The target was a bacterial putative beta-lactamase-inhibitor-like, PepSY-like domain-containing protein: MKKLMILTTILMALGISTACADNDKPIAVTQLPQKAQLFIKTHFPKEKVALAKLERDFLETRYEVVFTNGSKVEFLKDGEWKEVECKYSTVPTAIIPAQIASYVSQNYPDTQIVQIDRDKRDYEVKLTNRLELTFDLNFNLIDIDD

The starting design was a 78-residue minibinder: SNEEPENMMIWRMLNMIRPRLEELARNGTTLSMATLQFVYRELERLLKELERDGNQYLASMTRDNISILMIVMAQKAQ

The two are predicted to dock like this:
Amino acid sequence: MKKLMILTTILMALGISTACADNDKPIAVTQLPQKAQLFIKTHFPKEKVALAKLERDFLETRYEVVFTNGSKVEFLKDGEWKEVECKYSTVPTAIIPAQIASYVSQNYPDTQIVQIDRDKRDYEVKLTNRLELTFDLNFNLIDIDD
Amino acid sequence: SNEEPENMMIWRMLNMIRPRLEELARNGTTLSMATLQFVYRELERLLKELERDGNQYLASMTRDNISILMIVMAQKAQ
């Protein structure tokens, strides 16, 4: 209540219109798919959920969970994880395919993985040195972006 | 819990504030220094509340907004 009043005052002072709302809907953790709930319990057992939401992005439905430590996970409609971002920590090792973890430790030993994204074509990881590595589904490196 | 819906609203409002501050930093502002200082004090109040609640994620977003606002204020003071 107090925090929302502060933010409303800031919006007015900055001249920000609130006419447009996105299609994101707040949800409870218990409304997530069971796979997503298990994933959170398994990989983030000590983290407190700050918010959870149902996202609708054109033709896609996804779930997003944000923890109070700043980590977040995006899940597909079926509860499979799509993206893990750990802005102020590192991605839990068990989430990262072993071949990708080995490649990073051998070739970038002074870095850690802070983001991993997957789809049906590839894996993308982001390192603490800002490099983004893309691996195909056979874990061959196919791109480096900085 | 009741915290999750409130946190979602805070998150949305912080995400509305950030691009406005970025625009002001990029393009300059006609807002008075008094208005900018008021927004600074209100963002600092919000930050203290979020830190008290242990909400590191929303606190970090608030700190980011404060950092951008400081750039705007420094430009205005030139």
């Amino acid at each position: 209540m107090k925090k929302l009043m502060i933010l409303t005052t800031i919006l007015m002072a900055l001249g920000i219109s609130t006419a447009c709302a996105d299609n994101d809907k707040p949800i409870a953790v218990t409304q997530l798919p069971q796979k997503a709930q298990l994933f959170i319990k398994t990989h983030f057992p000590k983290e407190k959920v700050a918010l959870a939401k149902l996202e609708r992005d054109f033709l896609e439905t996804r779930y997003e969970v944000v923890f109070t430590n700043g980590s977040k996970v995006e899940f597909l409609k079926d509860g499979e994880w799509k993206e893990v971002e750990c802005k102020y920590s590192t991605v839990p090792t068990a989430i990262i395919p072993a071949q990708i973890a080995s490649y990073v430790s051998q070739n970038y030993p002074d870095t850690q993985i802070v983001q991993i994204d997957r789809d049906k074509r590839d894996y993308e990881v982001k390192l603490t040195n800002r490099l983004e590595l893309t691996f195909d589904l056979n874990f061959n490196l196919i791109d480096i972006d900085d | 819990s009741n915290e999750e819906p409130e946190n979602m609203m805070i998150w949305r409002m912080l995400n509305m504030i950030r691009p406005r501050l970025e625009e002001l930093a990029r393009n300059g502002t006609t807002l008075s220094m008094a208005t900018l200082q008021f927004v600074y004090r209100e963002l600092e109040r919000l930050l203290k509340e979020l830190e008290r609640d242990g909400n590191q994620y929303l606190a970090s977003m608030t700190r980011d907004n404060i950092s951008i606002l400081m750039i705007v204020m420094a430009q205005k003071a030139q």

The site combined the target's largely hydrophobic N-terminal helix (Lys2 to Leu14), the loop after it, and strands around Leu51 and Val66. The binder's first two helices flanked that target helix, its first also reached the loop and Leu51, and its third met the backbone of target Thr68. All structures and binding outcomes here were predictions, with no experimental measurement behind them. Each variant was built on the incumbent, the best design up to that point.

For Glu49Ile, in the binder's second helix, the computed result was unaltered binding. Isoleucine still lay against target Lys2 and Lys3 but gave up the salt bridge to Lys2, which suggested that this charge pair was dispensable. The starting design remained the incumbent.

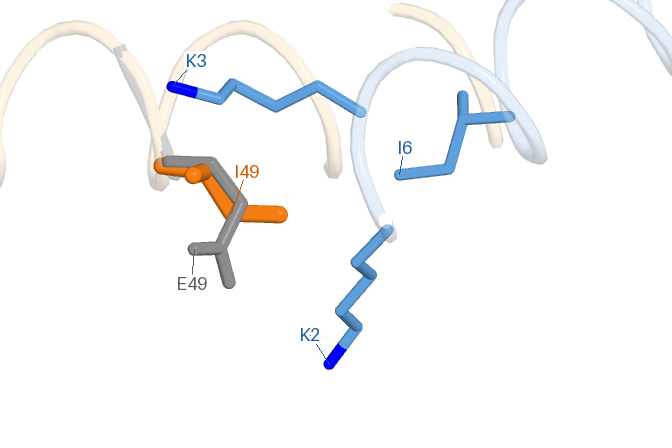
Glu49Ile beside target Lys2, Lys3 and Ile6, with the old side chain gray, the new one orange and target residues blue. Dashes in these pictures mark polar contacts in a single prediction; the description keeps to bonds found in a majority of the models.

The predicted affinity of the Leu31Phe variant came out even with the incumbent's. Either hydrophobic side chain in this binder loop covered target Leu14, although binder Leu21 and Thr35 lost their contacts with the target helix. The replacement was not kept.

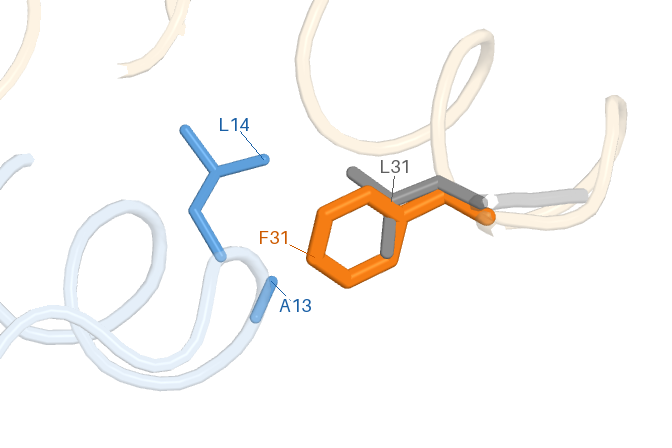
Leu31Phe near target Ala13 and Leu14.

Once Met16Arg was made in the first helix, the modelled interaction was preserved. Methionine had rested on target Ile16 and Thr18; arginine kept Ile16 and hydrogen-bonded to the Ser17 backbone, apparently a fair exchange. The incumbent stayed.

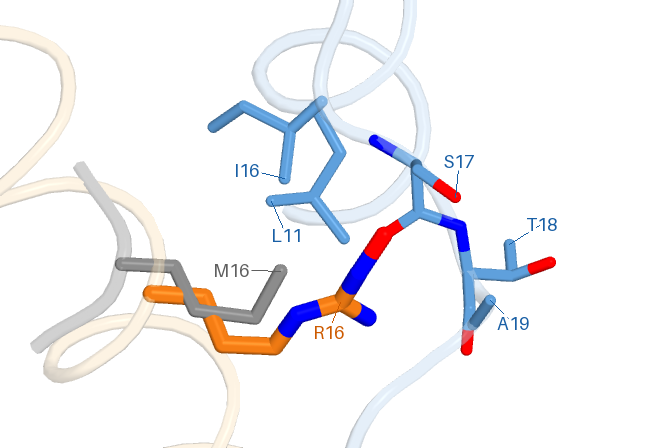
Met16Arg with target Leu11 and Ile16 through Ala19.

Weaker binding was computed for Met13Glu with Arg20Tyr, and the pair was dropped. Tyr20 retained arginine's hydrogen bond to the backbone of target Leu14 and added packing there. Glu13 took methionine's place against target Leu7 and Leu11. A charge on that greasy surface was the likelier cost, though neither replacement was tested alone.

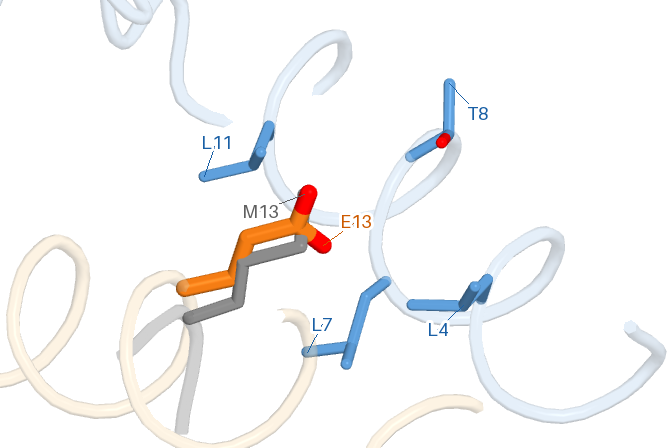
Met13Glu facing target Leu4, Leu7, Thr8 and Leu11.

The variant combining Met8Ala, Met16Arg, Leu31Phe and Gln56Glu came out ahead in predicted affinity and became the incumbent. Met8 had spread over target Asp24, Pro26, Leu51 and Lys53, whereas alanine touched only Pro26. Arg16 grazed the target loop, Phe31 covered target Leu14, and Glu56 kept the backbone hydrogen bond to target Thr68. Binder Glu4 and Pro5 gained contacts along target Ile27 to Val29. A smaller residue 8 may have let the helix settle closer, but no single replacement could be credited.

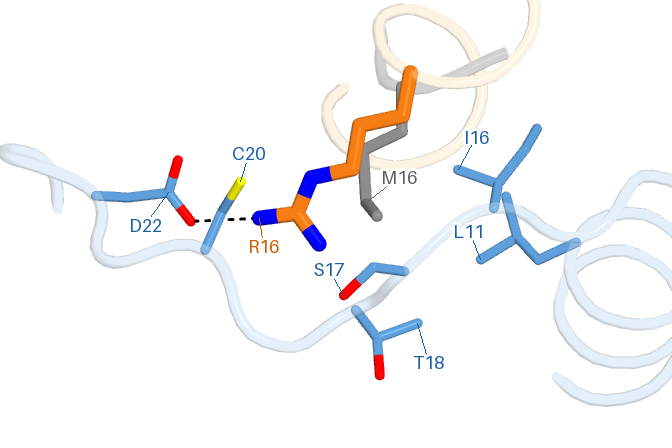
Met16Arg with target Leu11, Ile16, Ser17, Thr18, Cys20 and Asp22.

With Glu42Lys in the second helix, the interaction was predicted to hold as in the incumbent, which was retained. Both side chains leaned on target Ile10, so their aliphatic stems probably mattered more than the sign of their charge.

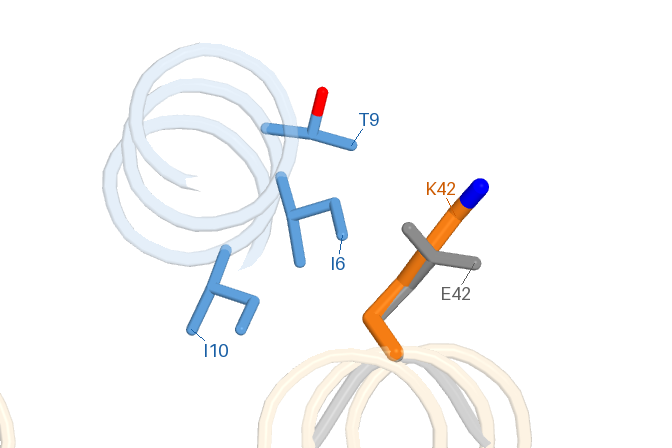
Glu42Lys beside target Ile6, Thr9 and Ile10.

Met9Trp with Glu56Leu gave weaker computed binding and was set aside. Binder residue 9 switched from target Pro26 to Leu4, while Leu56 kept the Thr68 backbone bond and added target Asn69 and Tyr88. Binder Glu4 and Pro5, however, lost contact with target Val29, Leu51 and Ile27. The bulky indole may have displaced the start of the first helix.

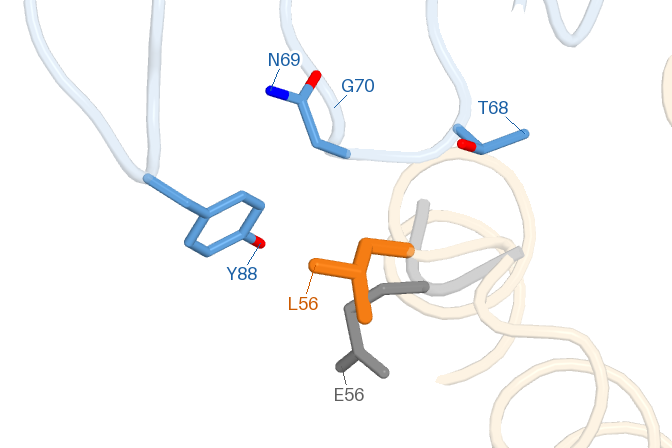
Glu56Leu among target Thr68, Asn69, Gly70 and Tyr88.

Set against the incumbent, Arg16Asn came out behind in predicted affinity, so arginine stayed. Arginine had brushed target Ile16, Ser17, Thr18 and Cys20; asparagine only skimmed Leu11 and Ile16. Since methionine had also served, reach toward the loop seemed more important than charge, though such faint contacts were thin evidence.

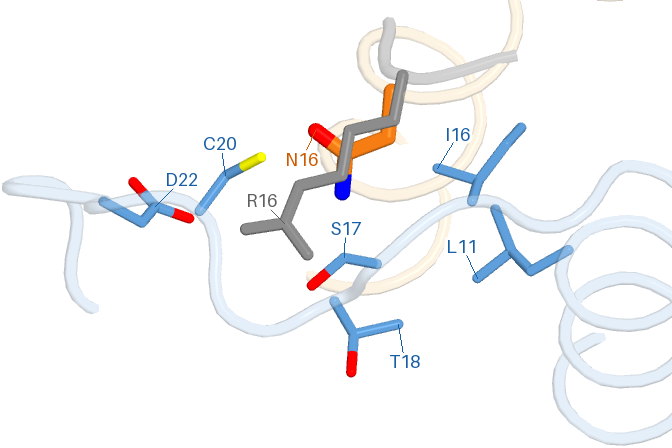
Arg16Asn with target Leu11, Ile16, Ser17, Thr18, Cys20 and Asp22.

Once Trp11Leu was made in the first helix, the modelled interaction was strengthened, giving a new incumbent. Tryptophan had lain across target Leu51 and Lys53, and leucine kept only Leu51. No added contact explained the gain; a compact aliphatic group may simply have fitted the strand more comfortably.

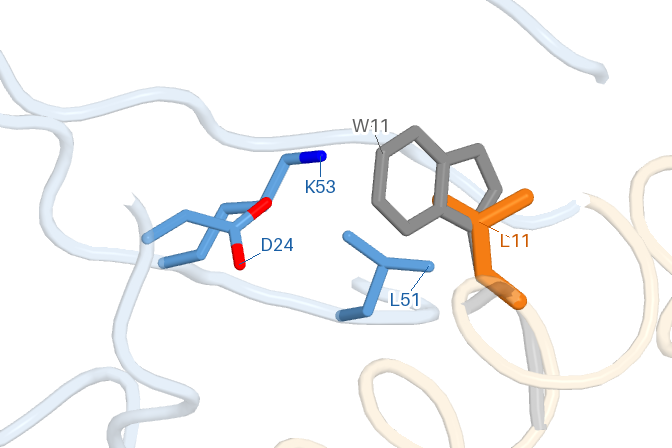
Trp11Leu near target Asp24, Leu51 and Lys53.

The computation for Glu42Asp showed unaltered binding, and it was not adopted. The shorter acid still met target Ile10 and also touched Ile6. Together with the lysine result, this implied a position tolerant of both length and charge.

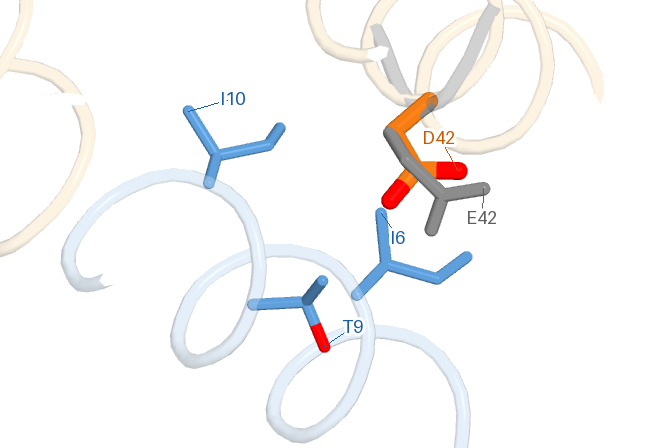
Glu42Asp beside target Ile6, Thr9 and Ile10.

The Met13Leu and Glu49Gln variant came out even in predicted affinity, leaving the incumbent in place. Leucine reproduced methionine's hydrophobic contact with target Leu7 and Leu11. Glutamine kept target Lys3 but let go of Lys2, again suggesting that the salt bridge contributed little.

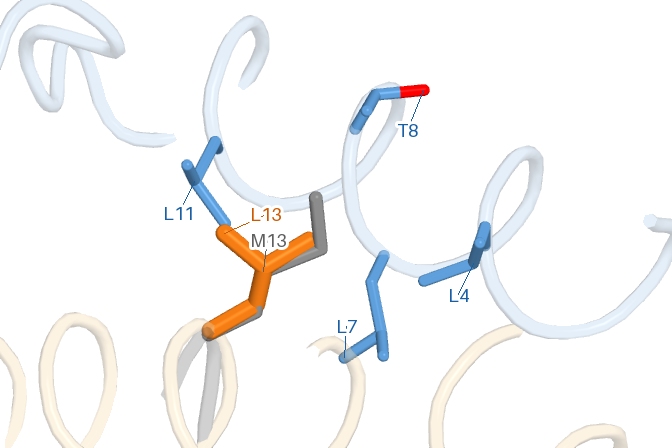
Met13Leu facing target Leu4, Leu7, Thr8 and Leu11.

With Leu58Tyr in the third helix, the predicted interaction was severely undermined, and leucine was retained. Leucine had only grazed target Leu51, and tyrosine did little more, skimming Ala50 and Leu51. Yet binder Glu3 lost its salt bridge to target Lys48, and binder Glu4 left target Val29 and Leu51. The larger ring may have crowded the neighboring first helix away from the target.

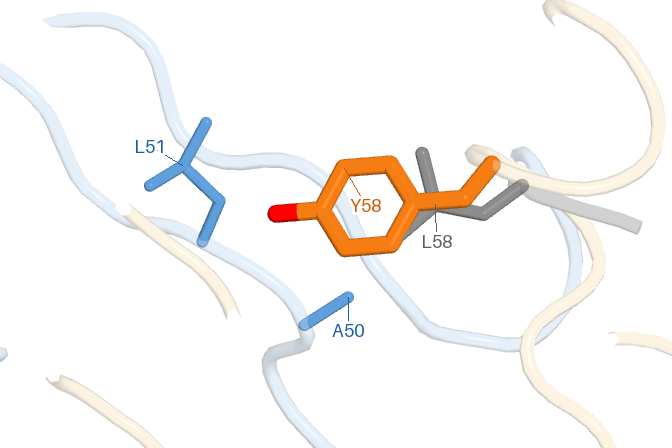
Leu58Tyr near target Ala50 and Leu51.

Computed binding for Ser1Glu, Met13Phe, Leu43Ile and Leu46Ile together was far weaker, and the set was discarded. Ser1 had been peripheral, but Met13, Leu43 and Leu46 had collectively covered target Leu7, Ile10 and Leu11. The variant could not be placed reliably on the target, so its contacts were unknown. A rigid ring and beta-branched side chains might have spoiled the fit around the target helix.

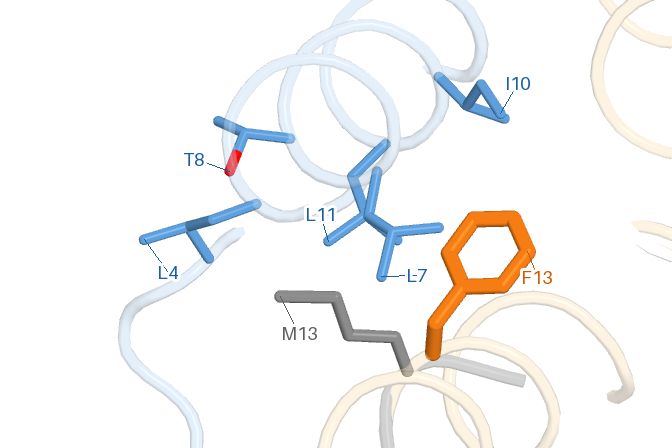
Met13Phe with target Leu4, Leu7, Thr8, Ile10 and Leu11.

The predicted affinity of the variant carrying Met13Gln, Arg16Met, Glu42Gln and Glu49Ile fell behind the incumbent's, and none was kept. Met16 traded the bond to target Ser17 for packing against Ile16 and Thr18, Gln42 stayed on target Ile10, and Ile49 lost target Lys2. Similar changes at those positions had been neutral. Suspicion therefore fell on Gln13, which, like glutamate earlier, put a polar group against target Leu7 and Leu11.

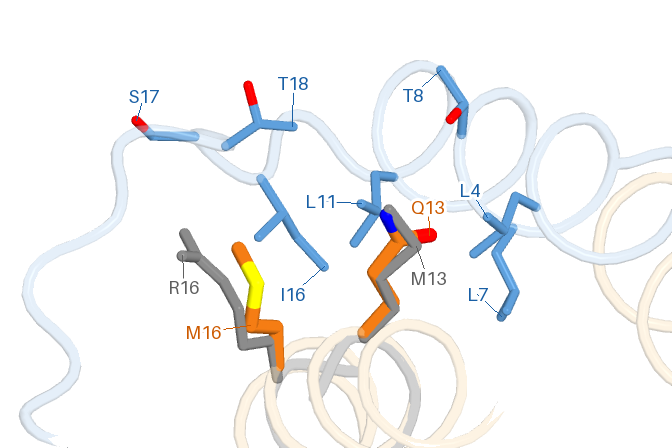
Arg16Met and Met13Gln with target Leu4, Leu7, Thr8, Leu11 and Ile16 through Thr18.

After Glu56Asp, the modelled interaction was preserved and the incumbent unchanged. The hydrogen bond to target Thr68 ran from backbone to backbone, so it survived the shortening of the side chain.

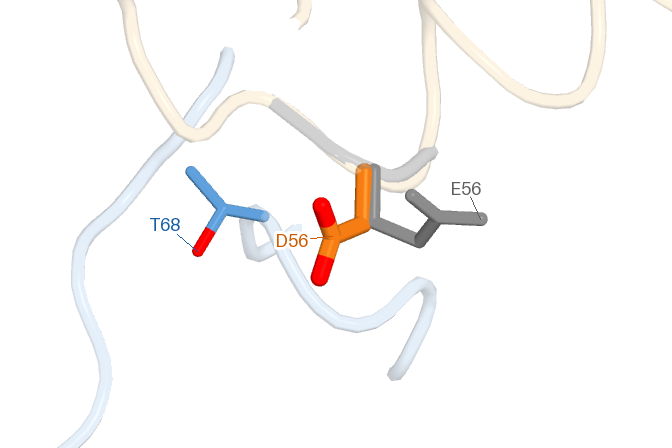
Glu56Asp beside target Thr68.

Unaltered binding was computed for Asp53Glu, at the end of the second helix. Either acid formed the salt bridge to target Lys3, whose flexibility presumably absorbed the extra length. Binder Glu6 also paired with that lysine, without evident benefit, and aspartate was kept.

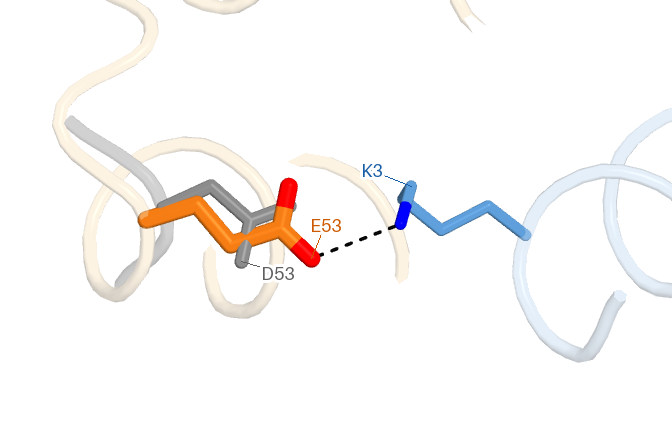
Asp53Glu beside target Lys3.

The variant with Asn7Leu, Leu50Glu, Asp53Thr and Asn55Val came out far behind in predicted affinity and was dropped. Asn7 had hydrogen-bonded to the backbone of target Ala50, which a leucine side chain cannot do, and Leu7 found no stable partner. At target Lys3, Glu50 lost most of leucine's packing and Thr53 replaced the salt bridge with a hydrogen bond. Binder residue 55, only ever lightly engaged, moved from target Ala50 and Thr68 toward Lys3. The binder shifted, its Glu3 and Glu4 losing contacts, and the blame could not be apportioned.

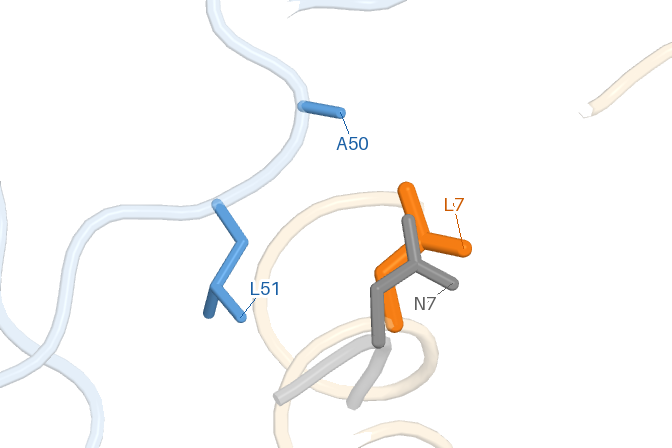
Asn7Leu near target Ala50 and Leu51.

Once Arg45Lys and Leu50Phe were made in the second helix, the predicted interaction was strengthened, and this variant became the incumbent. Lys45 touched target Ile6 more lightly than arginine had, while Phe50 took over leucine's place against target Lys3. Binder Glu4 gained target Val49, and binder Asn55 settled against target Thr68. An aromatic face suits a lysine's long stem, but the replacements were not tested separately.

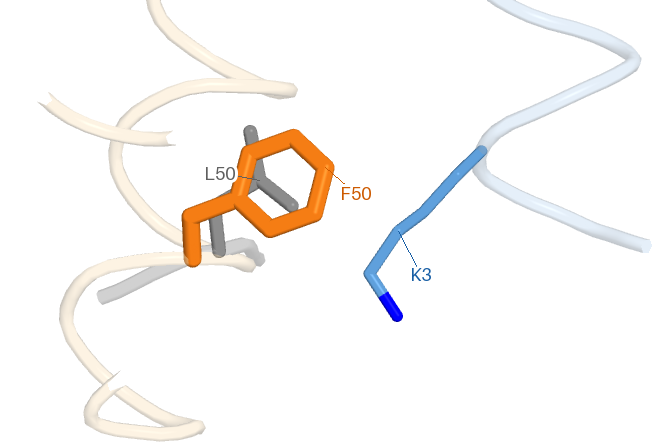
Leu50Phe beside target Lys3.

The best design overall carried Met8Ala, Trp11Leu, Met16Arg, Leu31Phe, Arg45Lys, Leu50Phe and Gln56Glu. It had a confidently modelled interface and was predicted to bind far better than the start: SNEEPENAMILRMLNRIRPRLEELARNGTTFSMATLQFVYRELEKLLKEFERDGNEYLASMTRDNISILMIVMAQKAQ

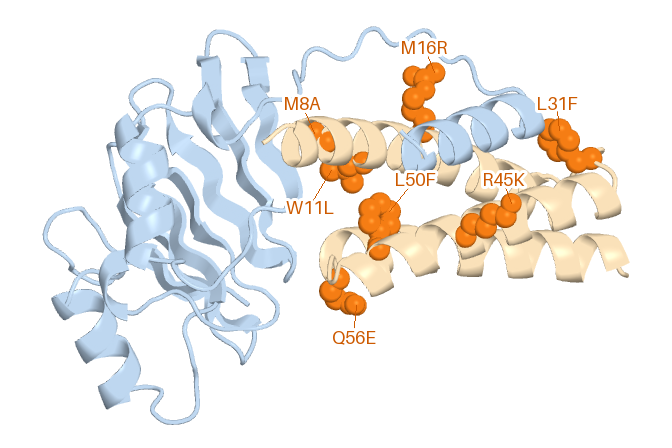
The final complex, with the target pale blue, the binder pale orange and side chains differing from the start as orange spheres.

Taken together, the predictions favored a hydrophobic cradle for target Leu7, Ile10, Leu11 and Leu14, formed by binder Ile10, Leu14, Ile17, Val39, Leu43 and Leu46, with methionine or leucine at 13 and leucine or phenylalanine at 31. They favored leucine over tryptophan at binder position 11 and a long side chain at 16. Alanine at 8 and phenylalanine at 50 each belonged to an improving combination.

The best design also kept its polar anchors: binder Glu3 to target Lys48, Asn7 to the target's Ala50 backbone, Arg12 to target Asp22, an acid at 53 to target Lys3, and the backbones of binder 56 and 57 to target Thr68. Most of these were never varied alone. Binder positions 42 and 49 tolerated varied chemistry. The predictions disfavored tyrosine at 58, asparagine at 16, combinations with a polar residue at 13, and variants that pulled the start of the first helix away from target Val29 and Leu51.